A nanobody against a Clostridium sigma-70 family sigma factor

The starting design is a 117-residue nanobody (VHH) set against a largely helical surface of a sigma-70 family RNA polymerase sigma factor from Clostridium.

Target sequence, possibly a single domain of the protein: MKNYDKIQVLVTKSKSGEDTAFEELLKHFKPLIIIQARDIYANGYDLDDLIQIGAIALFKAILAYDATNENFSNYATAAIKNNLKNLTFFRMKS

Starting nanobody: QVQLVESGGGLVQAGGSLRLSCAASGISYRLYLMAWYRQDPGKQRALVARILLPTMAFYDDSVKGRFTISRDNAKNTVHLQMNSLKPEDTAVYYCNAEDLRTDRDYWGQGTQVTVSS

Predicted structure:
Amino acid sequence: MKNYDKIQVLVTKSKSGEDTAFEELLKHFKPLIIIQARDIYANGYDLDDLIQIGAIALFKAILAYDATNENFSNYATAAIKNNLKNLTFFRMKS
Amino acid sequence: QVQLVESGGGLVQAGGSLRLSCAASGISYRLYLMAWYRQDPGKQRALVARILLPTMAFYDDSVKGRFTISRDNAKNTVHLQMNSLKPEDTAVYYCNAEDLRTDRDYWGQGTQVTVSS
């Protein structure tokens, strides 16, 4: 409950333009991004590149999020996973 | 209407520096991922640097430590400071804005960078 309420406040502040709120959300999700990045053995990417992709995915999720239908943490987790997979595969095939 | 106009390209000796500028109109920078790409003849455009927030910039490995991307939201400009230039940096450089809500891309006209030995 405490993390849920804190995350919702940070999402709202991030959508309104508070960059420090986004940085705090990124800090919260960074362990997930790192775990997902290590599961992807992407030739031609290093870990910093994959963290970048995950951070961009988080920012896109914040902008798109609609609180009426889904928990943000679940929504953002899916967005991060999908973007890491898709972008990694795109770069590997080029 | 989104418009991106690059400037600052030119001819420079190896080891020299250039500063590319991208003037943007019709965008709010918070909603756009700004980037610089390069294009070699007959090849696809390749990412050089990308910036989401003033404190959050990303670089291709070949330019790390030599190039710095920056953004000035008040002036709606993005810059690429290119130091320690090498002949292999010769290319047309494009400013790019990606709409983070729709994934739509916008491109400038490109600016030529030529690095002579």

Numbering runs sequentially along each chain and follows no antibody scheme. In CDR1, Arg30 forms a salt bridge with target Asp19, while Leu31 and Leu33 touch target Leu63 and Ile56. CDR2 lays Arg50, Leu52, Leu53, Met56 and Phe58 across a patch that includes target Phe22, Leu26, Gln52, Ile56 and Phe59. In CDR3, Leu100 and Arg101 cover target Phe59, Lys60 and Leu63, and Glu98 and Asp103 pair with that lysine. Framework Lys64 pairs with target Asp46, which also lies near the like charge of binder Asp61.

All structures and outcomes here are computed, not measured, with each effect judged from the predicted interface. Every mutation is made in the best design so far, called the reference.

Trial 1. L52I leaves predicted affinity about the same. This CDR2 side chain stays against target Phe22 and exchanges target Phe59 for Ile56. One hydrophobic contact appears to be worth about as much as the other, and the starting design remains the reference.

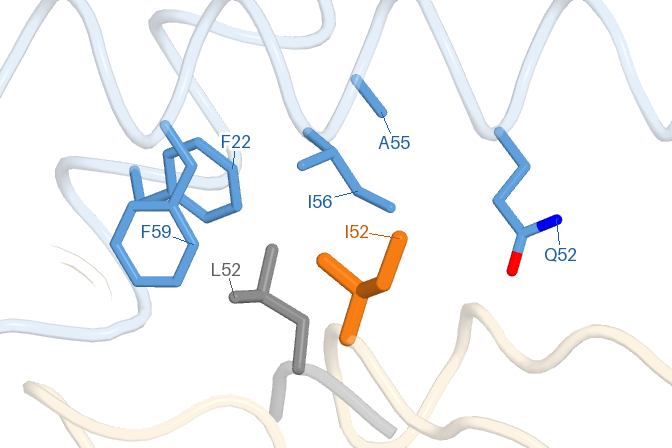
L52I, with the old side chain in gray, the new one in orange, and target residues including Phe22, Ile56 and Phe59 in blue. Throughout, dashed lines are the polar contacts of just the one model drawn; the description keeps to bonds found in a majority of the models.

Trial 2. With L53S, the nanobody is predicted to bind more tightly. Leucine rests against target Asp19 and Phe22; serine keeps the Phe22 contact and hydrogen-bonds to target Glu23. The pose shifts, and Glu23 also gains a contact with binder Pro54 and a hydrogen bond from the backbone of binder Thr55. A small polar residue probably lets CDR2 settle around the carboxylate. L53S is carried forward.

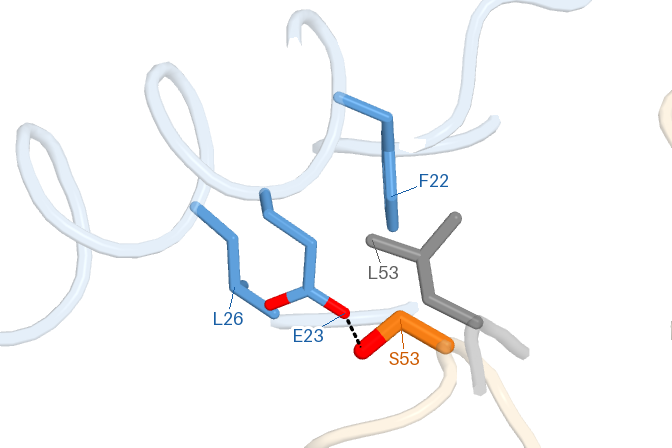
L53S beside target Phe22, Glu23 and Leu26, with the old binder laid onto the new pose.

Trial 3. L33F lowers predicted affinity. The ring in CDR1 retains leucine's contact with target Ile56 and adds target Phe59, while binder Glu98 gains a salt bridge to target Lys60. These gains do not explain the result, although a rigid ring may be hard to accommodate here. Leu33 stays.

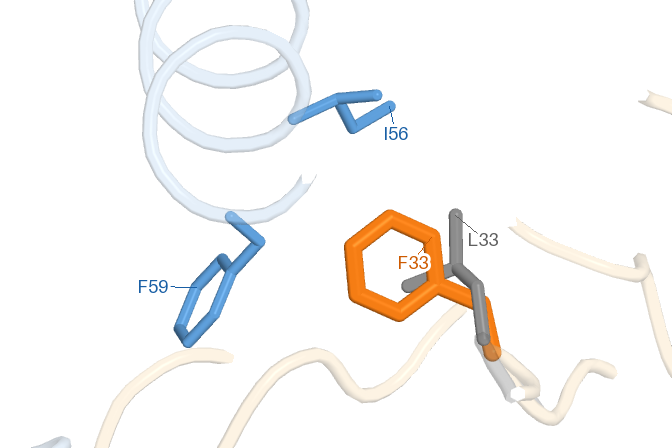
L33F with target Ile56 and Phe59.

Trial 4. L100V makes no appreciable difference to predicted affinity. Valine in CDR3 keeps target Phe59 and Lys60 and also reaches Leu63, while several CDR2 contacts rearrange. The smaller hydrophobic side chain seems an even exchange, and the reference stands.

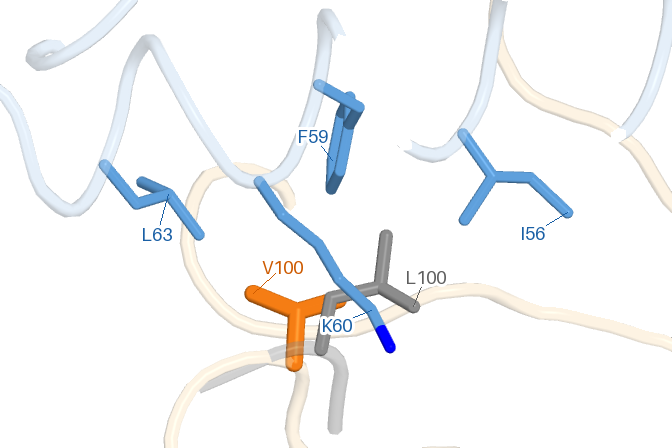
L100V near target Phe59, Lys60 and Leu63.

Trial 5. P54A is predicted to bind about as tightly as the reference. Proline leans on target Glu23, whereas alanine forms a backbone hydrogen bond to it, using an amide hydrogen that proline lacks. The two interactions may offset each other, and Pro54 is retained.

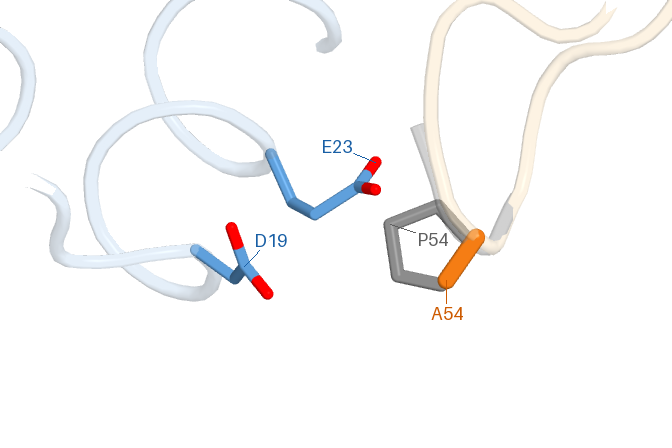
P54A with target Asp19 and Glu23.

Trial 6. After T55S, predicted affinity is essentially unchanged. Serine preserves both the backbone and side-chain hydrogen bonds to target Glu23, although binder positions 54 and 55 stop packing against it. The threonine methyl group therefore seems dispensable, but the mutation is not adopted.

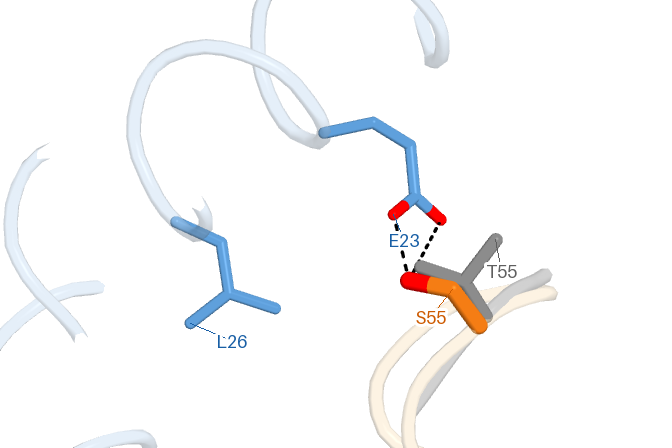
T55S beside target Glu23 and Leu26.

Trial 7. R30H raises predicted affinity. Arginine in CDR1 touches target Gly17 and Phe22 and pairs with Asp19. Histidine instead lies against target Ser16 and Gly17 and hydrogen-bonds to the backbone of Lys15. The compact ring may fit this helix end well enough to outweigh the lost ion pair. Other contacts also change, including a regained salt bridge from binder Glu98 to target Lys60, so the benefit may not be wholly local. R30H joins the reference.

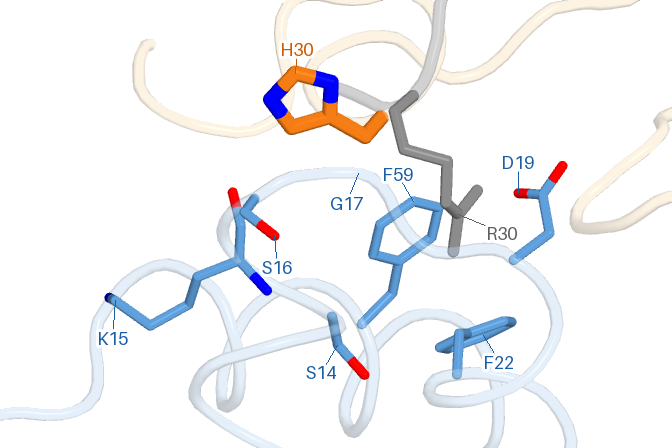
R30H among target Lys15, Ser16, Gly17, Asp19 and Phe22.

Trial 8. M56L has little effect on predicted affinity. Both side chains meet target Leu26, which suggests that either shape supplies the hydrophobic contact at this CDR2 position. Met56 remains.

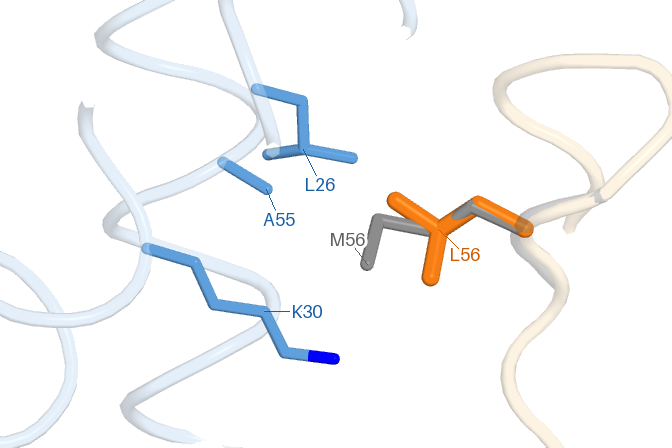
M56L near target Leu26, Lys30 and Ala55.

Trial 9. The R50Y variant is predicted to bind more weakly. Tyrosine reproduces arginine's hydrogen bond to target Gln52 and its packing against Gln52 and Ile56, and it adds target Arg91. The pose moves, however, separating binder Leu33 from target Ile56 and binder Glu98 from target Lys60. The cost may lie in this wider rearrangement, and Arg50 is kept.

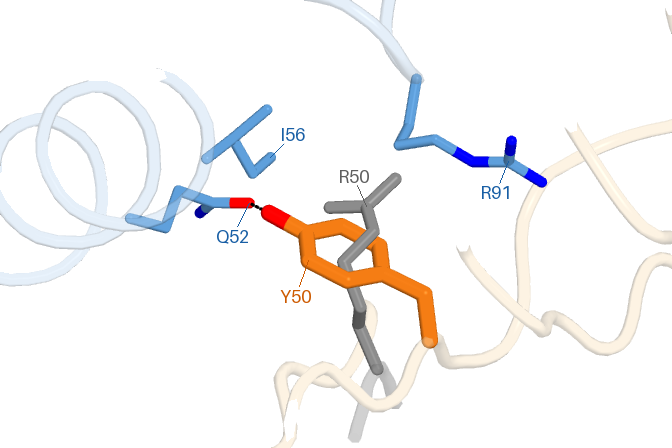
R50Y with target Gln52, Ile56 and Arg91.

Trial 10. With L100M, predicted affinity is higher. In the current reference leucine touches target Phe59, Lys60 and Leu63, and methionine has the same partners, so the contacts alone do not explain the gain. Its flexible, unbranched chain may follow this surface more closely than leucine or valine can. L100M is carried forward.

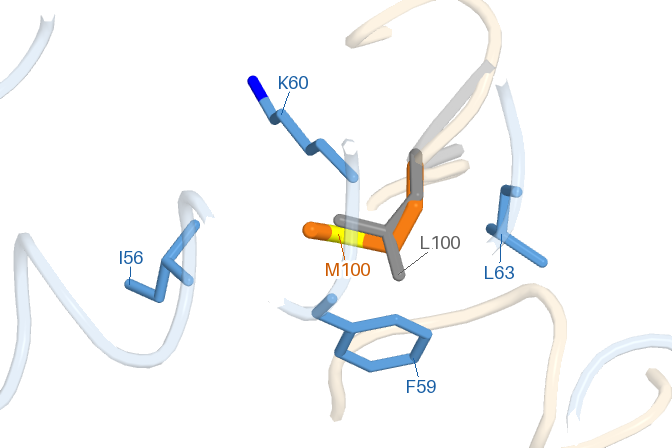
L100M beside target Phe59, Lys60 and Leu63.

Trial 11. S53V gives lower predicted affinity. Valine still touches target Phe22 and Glu23 but has no hydroxyl to offer the carboxylate, and the backbone hydrogen bond from binder Thr55 to Glu23 also disappears. Serine has now outperformed both leucine and valine, which points to the value of this polar network. Ser53 stays.

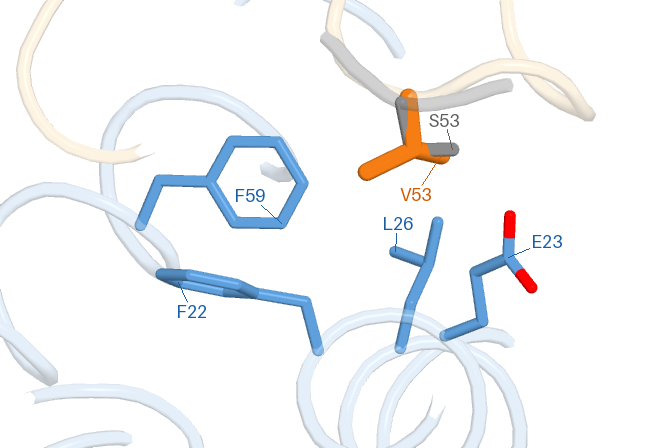
S53V near target Phe22, Glu23 and Leu26.

Trial 12. R101P is predicted to bind far more weakly. Arginine in CDR3 lies against target Leu63, which proline only grazes, and binder Leu31 loses its contact with the same leucine. Proline removes a long side chain and restricts the backbone, so both lost packing and an altered loop may contribute. The reference keeps Arg101.

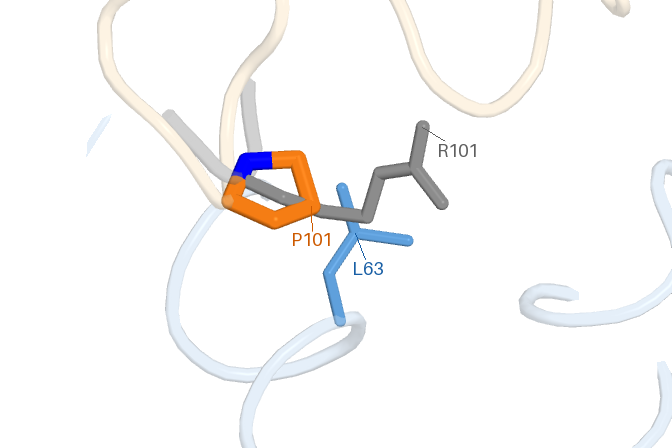
R101P with target Leu63.

Trial 13. With F58R, predicted affinity is much lower. The CDR2 phenylalanine covers target Ile51, Gln52 and Ala55; arginine keeps only Gln52 of these and forms a salt bridge with target Asp49. Binder Arg50 also loses its hydrogen bond to target Gln52. The new ion pair, even with added packing by binder Leu52 and Met56, apparently cannot replace the ring. Phe58 is retained.

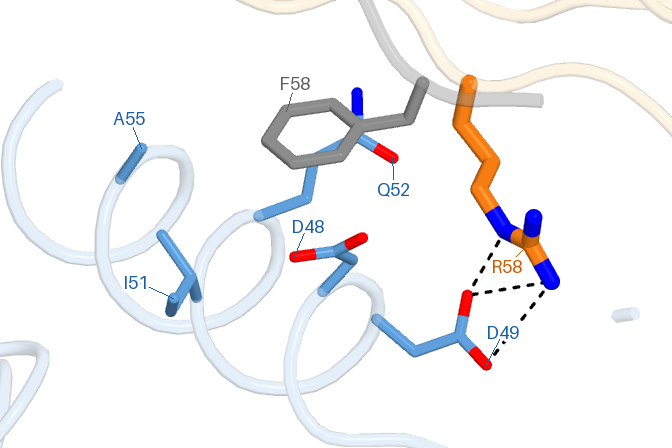
F58R among target Asp49, Ile51, Gln52 and Ala55.

Trial 14. L33M leaves predicted affinity roughly level. Methionine holds target Ile56 but gives up target Phe59, which Leu33 touches in the current reference. Binder Leu52 picks up that contact, perhaps compensating, and the reference is unchanged.

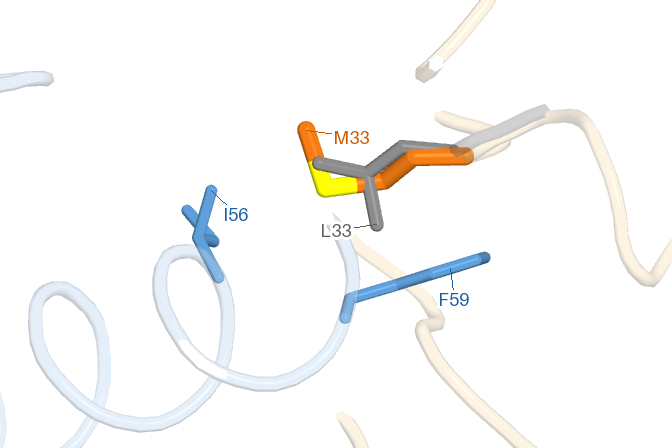
L33M beside target Ile56 and Phe59.

Trial 15. F58L is predicted to bind more weakly. The pose shifts, and leucine, like arginine before it, meets target Asp49 and Gln52 while leaving Ile51 and Ala55. The hydrogen bond from binder Arg50 to target Gln52 is again lost. Hydrophobicity alone seems insufficient, with the broad ring probably needed to span the patch. Phe58 stays.

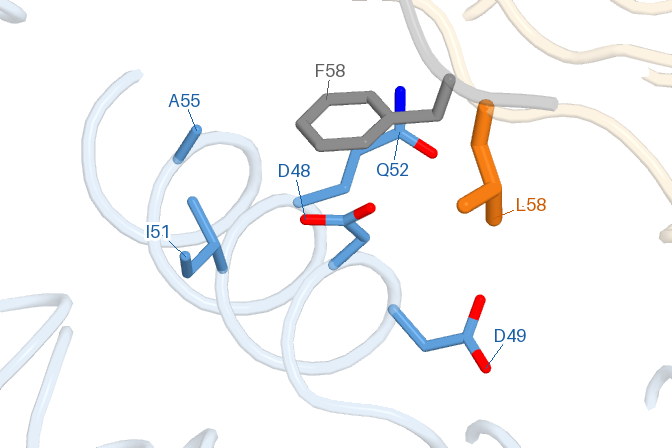
L58 replacing F58 (F58L) near target Asp49, Ile51, Gln52 and Ala55.

Trial 16. For L33V, predicted affinity is about the same. Valine keeps target Phe59 and lets go of Ile56, the reverse of methionine. The position appears to accept aliphatic side chains of several sizes, and Leu33 remains.

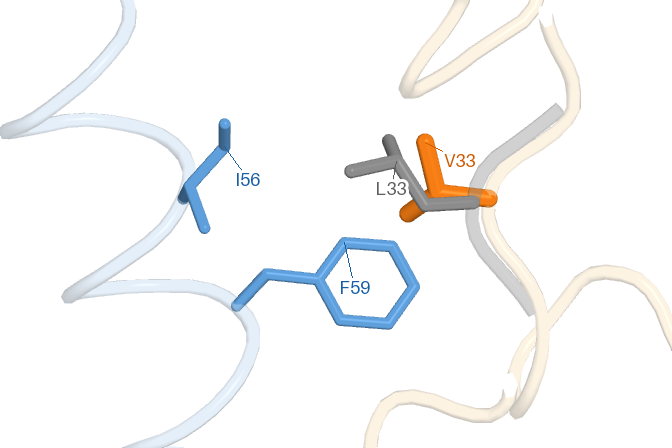
L33V with target Ile56 and Phe59.

The best design overall is R30H+L53S+L100M. It is predicted to bind far more tightly than the starting nanobody, and its interface is modelled with moderate confidence.

Final nanobody: QVQLVESGGGLVQAGGSLRLSCAASGISYHLYLMAWYRQDPGKQRALVARILSPTMAFYDDSVKGRFTISRDNAKNTVHLQMNSLKPEDTAVYYCNAEDMRTDRDYWGQGTQVTVSS

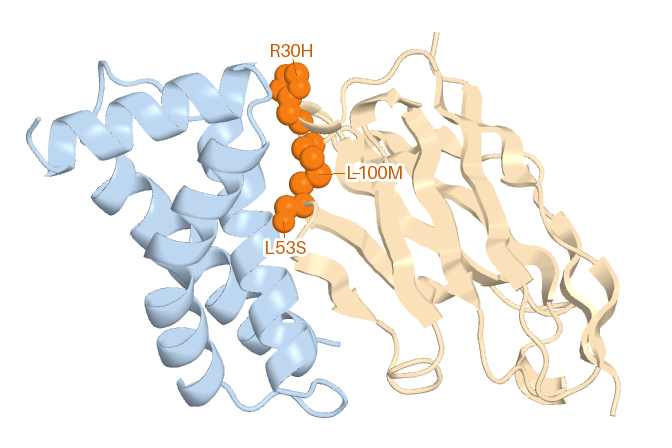
The whole final complex, with the target in pale blue, the binder in pale orange, and the side chains changed by R30H+L53S+L100M as orange spheres.

Against this target, the predictions favor well-placed hydrogen bonds beside closely fitted hydrophobic packing. Target Glu23 is best served by a small hydroxyl side chain at binder position 53, supported by threonine or serine at 55. At binder position 30, histidine against the backbone of target Lys15 is preferred to arginine paired with Asp19. The packing calls for phenylalanine at binder position 58 over target Ile51, Gln52 and Ala55, and for methionine at 100 over target Phe59, Lys60 and Leu63. Arginine is favored at binder positions 50 and 101, against target Gln52 and Leu63 respectively, although each is compared with only one alternative.

The binder has more latitude at positions 33, 52 and 56, where similar aliphatic residues leave predicted affinity level, and at 54, where alanine can stand in for proline. The predictions argue against phenylalanine at 33, tyrosine at 50, hydrophobic residues at 53 and leucine at 58, and most strongly against arginine at 58 and proline at 101. An added contact or salt bridge is a poor guide by itself, particularly when it displaces packing already in place.